# A nanobody on cytochrome oxidase complex assembly protein 1

The starting design is a 118-residue nanobody that lays its CDR2 loop across a helix, a loop and a strand of cytochrome oxidase complex assembly protein 1 from Polyphaga. All structures and binding outcomes here come from computation, with no experiments behind them.

Target (possibly one domain of the protein): MGVSNMTLVRIGAIGGVATVTMGMLLKNKLNHNIKQTEYYKDALKTLRSHPGAVYLLGEPIKDLGIEVGNERDNFTKGNYAQYRVPLKGMKQRGTLYFWAERVDTQKEWIVNRMELEVAEYTDRRMLIKSVEVNKT

Starting nanobody: QVQLVESGGGLVQPGGSLRLSCVDSRSLSSNYIYNWYRQAPGKERELVAALLSENFTKYADSVKGRFTISRDNAKNTVYLQMRDLKPEDTAVYYCNLRKSPNSPDGPWGQGTQVTVSS

Predicted starting complex, target first:
């Protein structure tokens, strides 16, 4: 009694769909968690109120899914956070890069640097925000 | 009321340089776009340079590589450094600001005349 080649193909296809579905659900959960943080909300609010960014991207500016599997660009470790956020504006696509930090775990997060790249100008980034976090 | 005052125009020979100044009666804001426009006789007013953020500028193709827009927050001044001036650059130059890309251009001041004579 053997398993047909068609049965094996069907088992592989079901396993493949299940794996992709689980990965998408995890990605969505991780995106939701990141997007609920105070530093993420502050970064997007700052971006959407910046006239130069709005001029380039066009309103409305929609934040897209973060590549959470790219841990080089997207992480929170201890008192530091760094994210690469794909964007879609009415005029063009872009990418928001932001960095946030806190003095210690009992202090509020501060978004200390934000940079915008747009599809039109891939060779340079617009500085949106740059502040020093006081460590003394 | 925002009041922007242009200065620094004059008569210059082709190939010469001028630096235009635009003084904001209030402090400069990092949240505004600052622009230089020009209007030559018989032509419509055209954008020459825009300062979209402190490190991000946009230029008309006709002036790329020759003109530089910049700001000095301590002096509440936006500059237009013009180099390698040509007779076609002859115009009245105006500065303005926008709080939003959908805001109308203006108000317009008197401007500053730049004349490049051969």
């Amino acid at each position: 009694m053997g398993v047909s080649n068609m049965t094996l193909v069907r088992i592989g296809a079901i396993g493949g769909v299940a794996t992709v579905t689980m990965g998408m659900l995890l990605k969505n959960k991780l995106n939701h968690n990141i997007k609920q943080t105070e530093y993420y909300k502050d970064a997007l609010k700052t971006l959407r109120s910046h006239p130069g960014a709005v001029y380039l991207l066009g309103e409305p500016i929609k934040d897209l899914g973060i590549e959470v599997g790219n841990e080089r660009d997207n992480f929170t470790k201890g008192n530091y956070a760094q994210y690469r956020v794909p964007l879609k504006g009415m005029k063009q696509r872009g990418t928001l890069y932001f960095w946030a930090e806190r003095v210690d775990t009992q202090k509020e997060w501060i978004v200390n640097r934000m940079e915008l790249e747009v599809a039109e100008y891939t060779d340079r980034r617009m500085l949106i925000k740059s502040v020093e976090v006081n460590k003394t | 009321q925002v009041q922007l005052v242009e200065s620094g125009g004059g008569l210059v020979q082709p190939g010469g340089s001028l630096r235009l100044s635009c003084v904001d009666s209030r402090s400069l804001s990092s949240n505004y776009i600052y622009n230089w426009y020009r209007q030559a006789p018989g032509k419509e007013r055209e954008l020459v340079a825009a300062l979209l953020s402190e490190n991000f500028t946009k230029y008309a193709d006709s002036v790329k590589g020759r003109f530089t827009i910049s700001r000095d927050n301590a002096k509440n001044t936006v500059y237009l450094q013009m180099r390698d001036l040509k007779p076609e650059d002859t115009a009245v130059y105006y500065c303005n600001l926008r709080k939003s890309p959908n805001s109308p251009d203006g108000p317009w001041g008197q401007g500053t005349q730049v004349t490049v004579s051969s």

Numbering runs sequentially along each chain, without an antibody scheme. In CDR2, Leu52, Ser53 and Phe56 gather around the target's Met126, while Asn55 and Thr57 hydrogen-bond to the target's backbone nearby. CDR1's Ile33 and CDR3's Pro101 rest on the helix. Every mutation is in the nanobody, and each variant is built on and compared with the baseline, the best design so far.

## The flanks of the site

What does N31V/Y32I/I33N do to CDR1?

Prediction: The modelled interaction gets weaker. Ile33 originally covers the target's Pro51, Gly52 and Tyr55, while Asn31 and Tyr32 contribute little. The variant has no reliable placement. A polar asparagine may suit that greasy patch poorly, but the mutations cannot be separated.

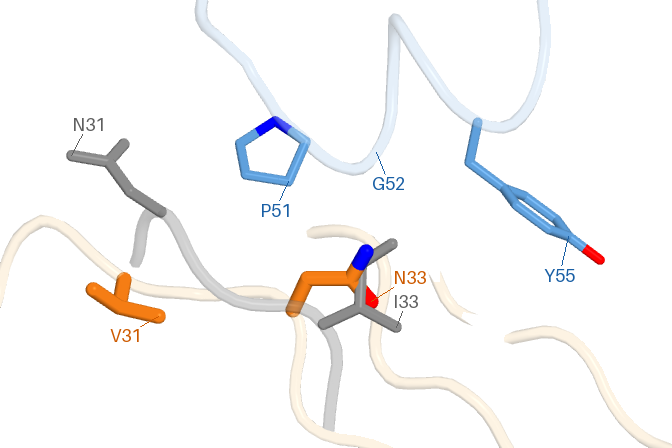
I33N and N31V near target Pro51, Gly52 and Tyr55, with old side chains gray, new ones orange and target residues blue. The close-ups each come from a single predicted structure, whose polar contacts are dashed; the text goes by what most predictions agree on, which may be fewer bonds.

How does K58L fare in CDR2?

Prediction: It strengthens modelled binding and becomes the baseline. Lysine only grazes the target's Tyr55 and Tyr121, whereas leucine settles against Tyr121. An uncharged, branched side chain is probably a better partner for the aromatic ring.

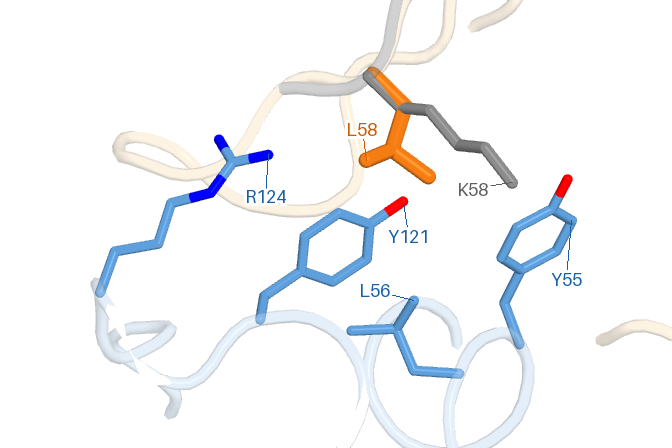
K58L beside target Tyr55 and Tyr121.

What about Y32T/S53D/R98N, spanning all three CDRs?

Prediction: The combination underperforms in silico. Thr32 loses tyrosine's faint touch on target Pro51, Asn98 meets target Tyr55 more fully than arginine did, and Asp53 stays on target Met126. However, the nanobody's Leu52 leaves Met126, and its Asn55 loses its backbone hydrogen bonds. Those losses may outweigh the added contact.

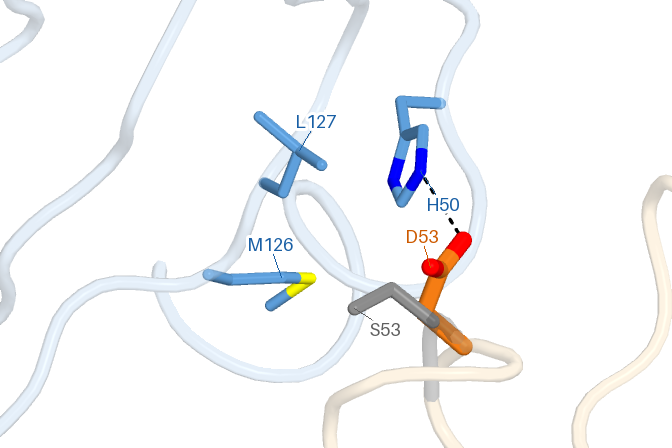
S53D with target His50, Met126 and Leu127.

## CDR2 between helix and strand

What happens with N55M?

Prediction: The modelled interaction gets much weaker. Asn55 lies against the target's Leu127 and hydrogen-bonds to the backbone of Arg125 and Leu127. Methionine has no amide to make such bonds and holds no lasting contact, suggesting that this strand edge needs a polar partner.

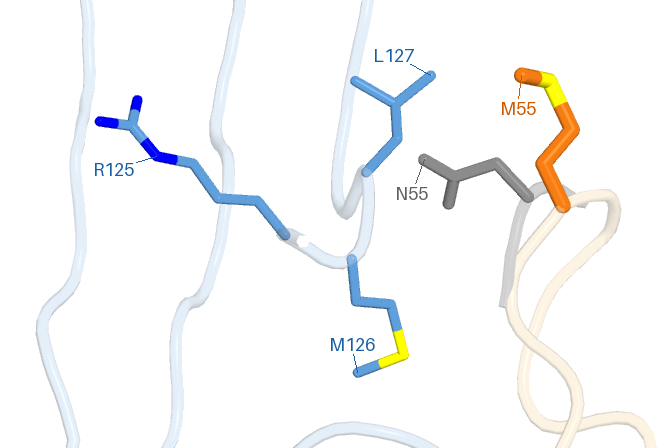
N55M beside target Arg125, Met126 and Leu127.

How does L52Y/S100E/P101M compare?

Prediction: It is computed to be very damaging. In the baseline, Leu52 nestles among target Tyr55, Leu56 and Met126, Pro101 touches target Val54 and Tyr55, and Ser100 has no regular partner. The variant finds no dependable pose. Tyrosine may crowd the leucine's space, though the CDR3 mutations could also be responsible.

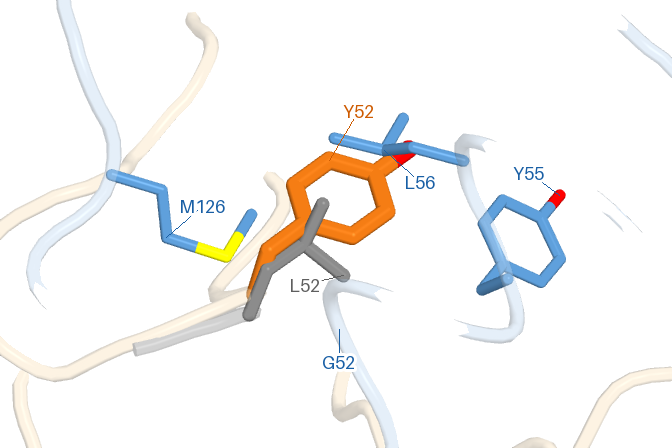
L52Y among target Tyr55, Leu56 and Met126.

And L52R on its own?

Prediction: It sharply weakens predicted binding. Leucine's contacts with target Tyr55, Leu56 and Met126 give way to an uncertain placement. Burying a long, charged side chain in those hydrophobic surroundings is likely costly.

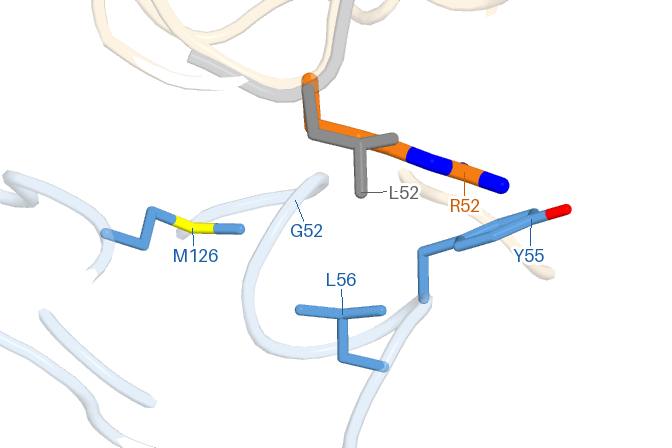
L52R, laid onto the baseline pose, among target Tyr55, Leu56 and Met126.

What does L58R bring?

Prediction: The variant underperforms in silico. Arginine gives up leucine's contact with target Tyr121, instead touching Tyr55 and forming a salt bridge with Glu120. Since lysine also trails leucine here, hydrophobic contact with Tyr121 seems worth more than a charge pair.

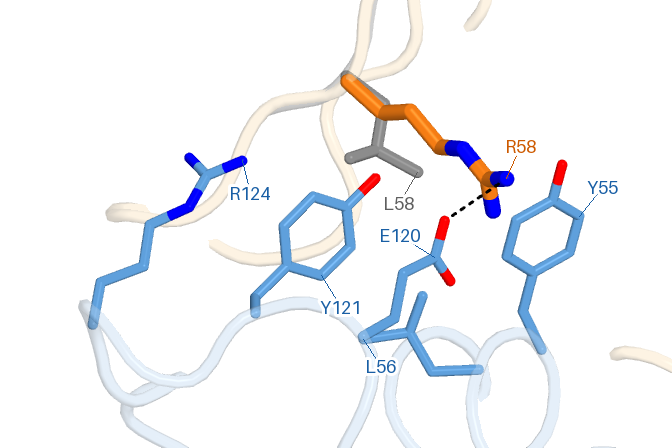
L58R with target Tyr55, Glu120 and Tyr121.

What follows from F56L?

Prediction: Modelled binding gets far weaker. Phe56 spans the target's Leu56, Tyr121, Arg124, Arg125 and Met126, and with leucine the complex cannot be placed reliably. Both side chains are hydrophobic, so the ring's size and flat shape probably matter.

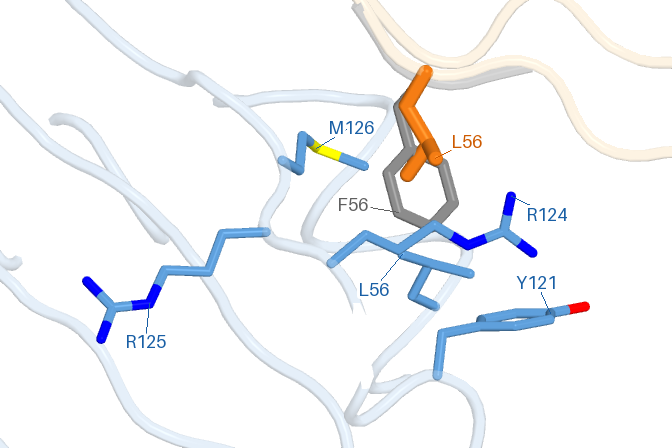
F56L among target Leu56, Tyr121, Arg124 and Met126.

How does S53M turn out?

Prediction: It is expected to be severely damaging. Serine sits against the target's Met126, while the methionine variant has no trustworthy pose. There may be too little room for a long side chain.

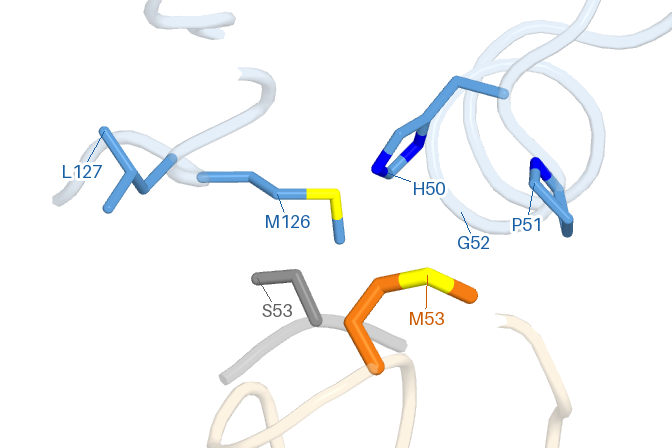
S53M near target His50, Met126 and Leu127.

What is the effect of N31Y/L52N/N102Y?

Prediction: The design falls far behind in silico. The mutations replace Asn31's light touch on target Pro51, Leu52's hydrophobic contacts and Asn102's hydrogen bond to target Glu59, and no clear pose emerges. The result fits a need for leucine at nanobody position 52 without isolating it.

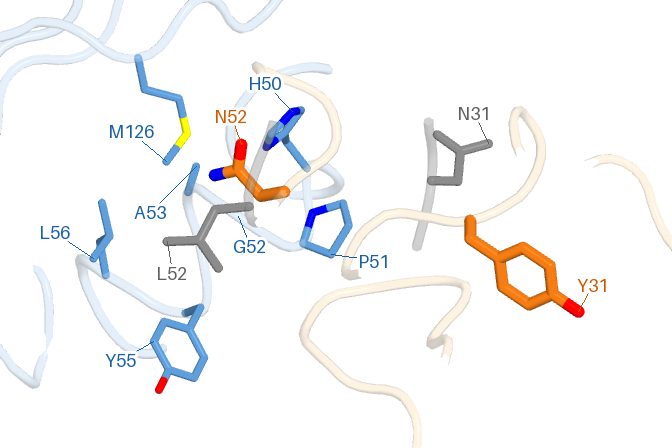
L52N and N31Y, laid onto the baseline pose, near target Pro51, Tyr55, Leu56 and Met126.

Where does S53N land?

Prediction: It weakens computed binding. Asparagine keeps serine's contact with target Met126 and adds a hydrogen bond to the Leu127 backbone, but the nanobody's Asn55 loses its bond to target Arg125. Even modest extra bulk may disturb the loop's fit.

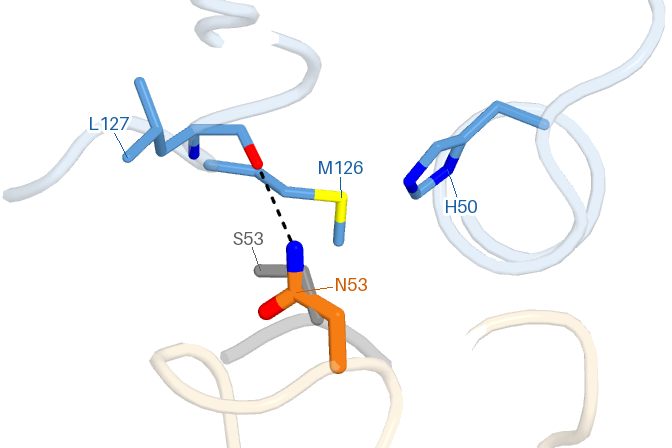
S53N with target His50, Met126 and Leu127.

What does S53D do alone?

Prediction: The modelled interaction gets much weaker. Aspartate trades serine's contact with target Met126 for contact and a hydrogen bond with His50. The nanobody's Asn55 loses its backbone bonds, as in Y32T/S53D/R98N, which points to aspartate as the disruption in both. The contacts do not settle why that triple suffers less.

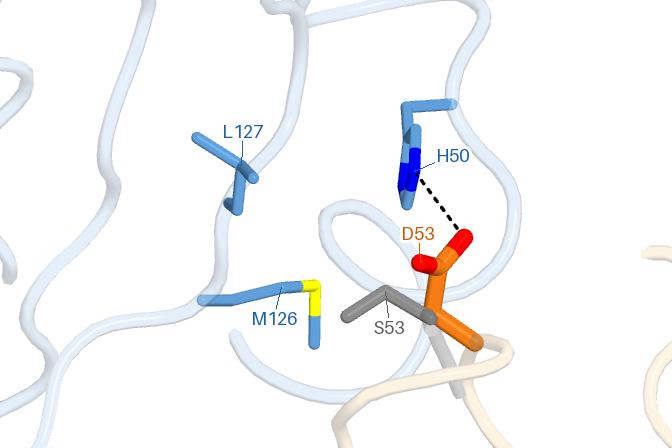
S53D on its own beside target His50, Met126 and Leu127.

What comes of I33F/F56M/L58P?

Prediction: It is computed to be highly damaging. Phe33 keeps target Pro51 and Tyr55 but loses Gly52, Met56 misses target Leu56 and Arg125, and Pro58 only brushes target Tyr121. The nanobody's Leu52 also leaves Met126, and Thr57 loses its backbone bond to Arg124. Removing the ring at position 56 and constraining the backbone with proline could each contribute.

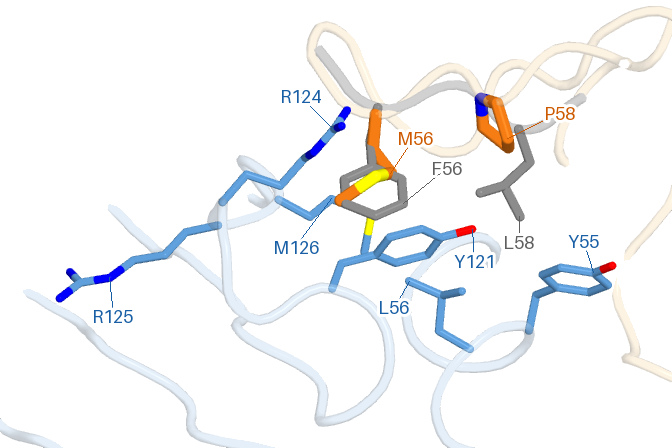
F56M and L58P near target Leu56, Tyr121, Arg124 and Met126.

## The loops around the helix

How does T57Q/N102R/P104K perform?

Prediction: It outperforms in silico and is carried forward as the baseline. Gln57 keeps threonine's backbone bond to target Arg124, Arg102 turns a hydrogen bond with target Glu59 into a salt bridge, and position 104 still has no regular partner. The nanobody's Ser53 gains a bond to the target's Leu127 backbone and Pro101 reaches target Ser49, while Ile33 loses target Tyr55. The charge pair is a plausible contributor, but no variant tests it alone.

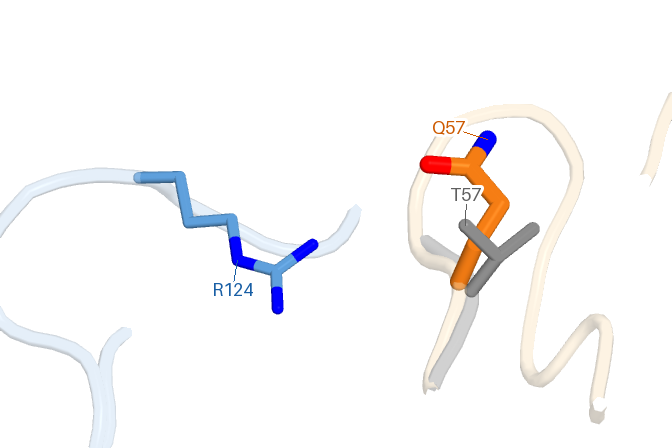
T57Q beside target Arg124.

What does I33M change?

Prediction: It is advantageous in the model and joins the baseline. Isoleucine touches target Pro51 and Gly52. Methionine keeps Pro51 and recovers Tyr55, while the nanobody's Leu52 takes up Gly52. A flexible, unbranched side chain may follow the helix surface better.

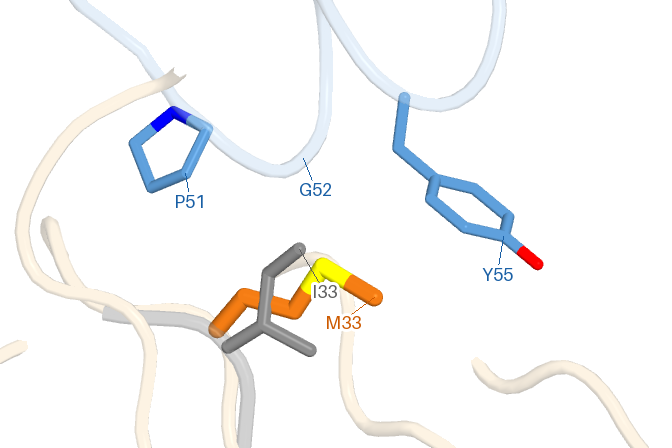
I33M against target Pro51, Gly52 and Tyr55.

And N31S/M33Y/S100Y?

Prediction: Modelled binding weakens greatly. Tyr33 keeps methionine's partners, Ser31 retains only a faint touch on target Pro51, and position 100 shifts from skimming Ser49 and Pro51 to skimming Glu59. The nanobody's Glu54 gains target Leu127, but Arg98 loses Pro51, and Pro101 loses Ser49 and Pro51. The added rings may push CDR3 off the helix, though no single mutation can be blamed.

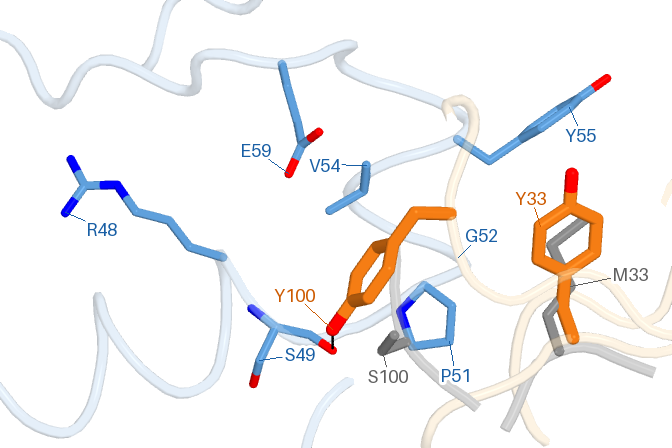
M33Y and S100Y near target Ser49, Pro51, Tyr55 and Glu59.

What does N31D do?

Prediction: It is tolerated, with essentially unchanged modelled binding, so the baseline keeps Asn31. Both residues only skim target His50, Pro51 and Ile128, probably too lightly for the charge to matter.

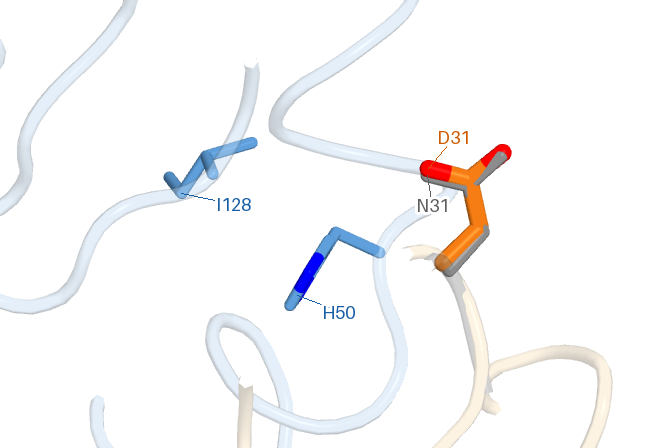
N31D near target His50 and Ile128.

## What the target wants

The best design carries I33M/T57Q/K58L/N102R/P104K. It far outperforms the start in silico, and its interface is predicted with confidence.

Final nanobody: QVQLVESGGGLVQPGGSLRLSCVDSRSLSSNYMYNWYRQAPGKERELVAALLSENFQLYADSVKGRFTISRDNAKNTVYLQMRDLKPEDTAVYYCNLRKSPRSKDGPWGQGTQVTVSS

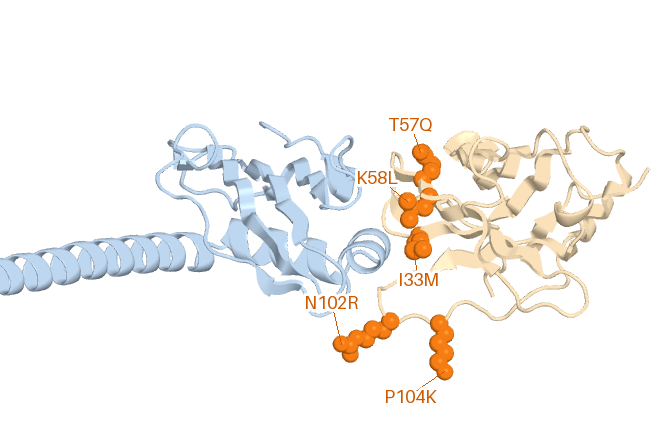
The final complex, with the target pale blue, the nanobody pale orange and side chains that differ from the start as orange spheres.

The predictions favor a closely fitted CDR2. Keep the nanobody's Leu52 and aromatic Phe56 against the target's Leu56 and Met126, a small serine at position 53, and Asn55 bonded to the backbone of target Arg125 and Leu127. Position 57 bonds to target Arg124 through the backbone, with either threonine or glutamine.

Around that core, they favor leucine at nanobody position 58 against target Tyr121, and methionine at 33 against target Pro51 and Tyr55. Arg102 opposite target Glu59 has support only as part of a combination.

Avoid positive charge at nanobody positions 52 and 58, larger side chains at 53, losing the amide at 55 and shrinking the ring at 56. In these models, a new hydrogen bond or salt bridge does not pay when it displaces the contacts holding CDR2 in place.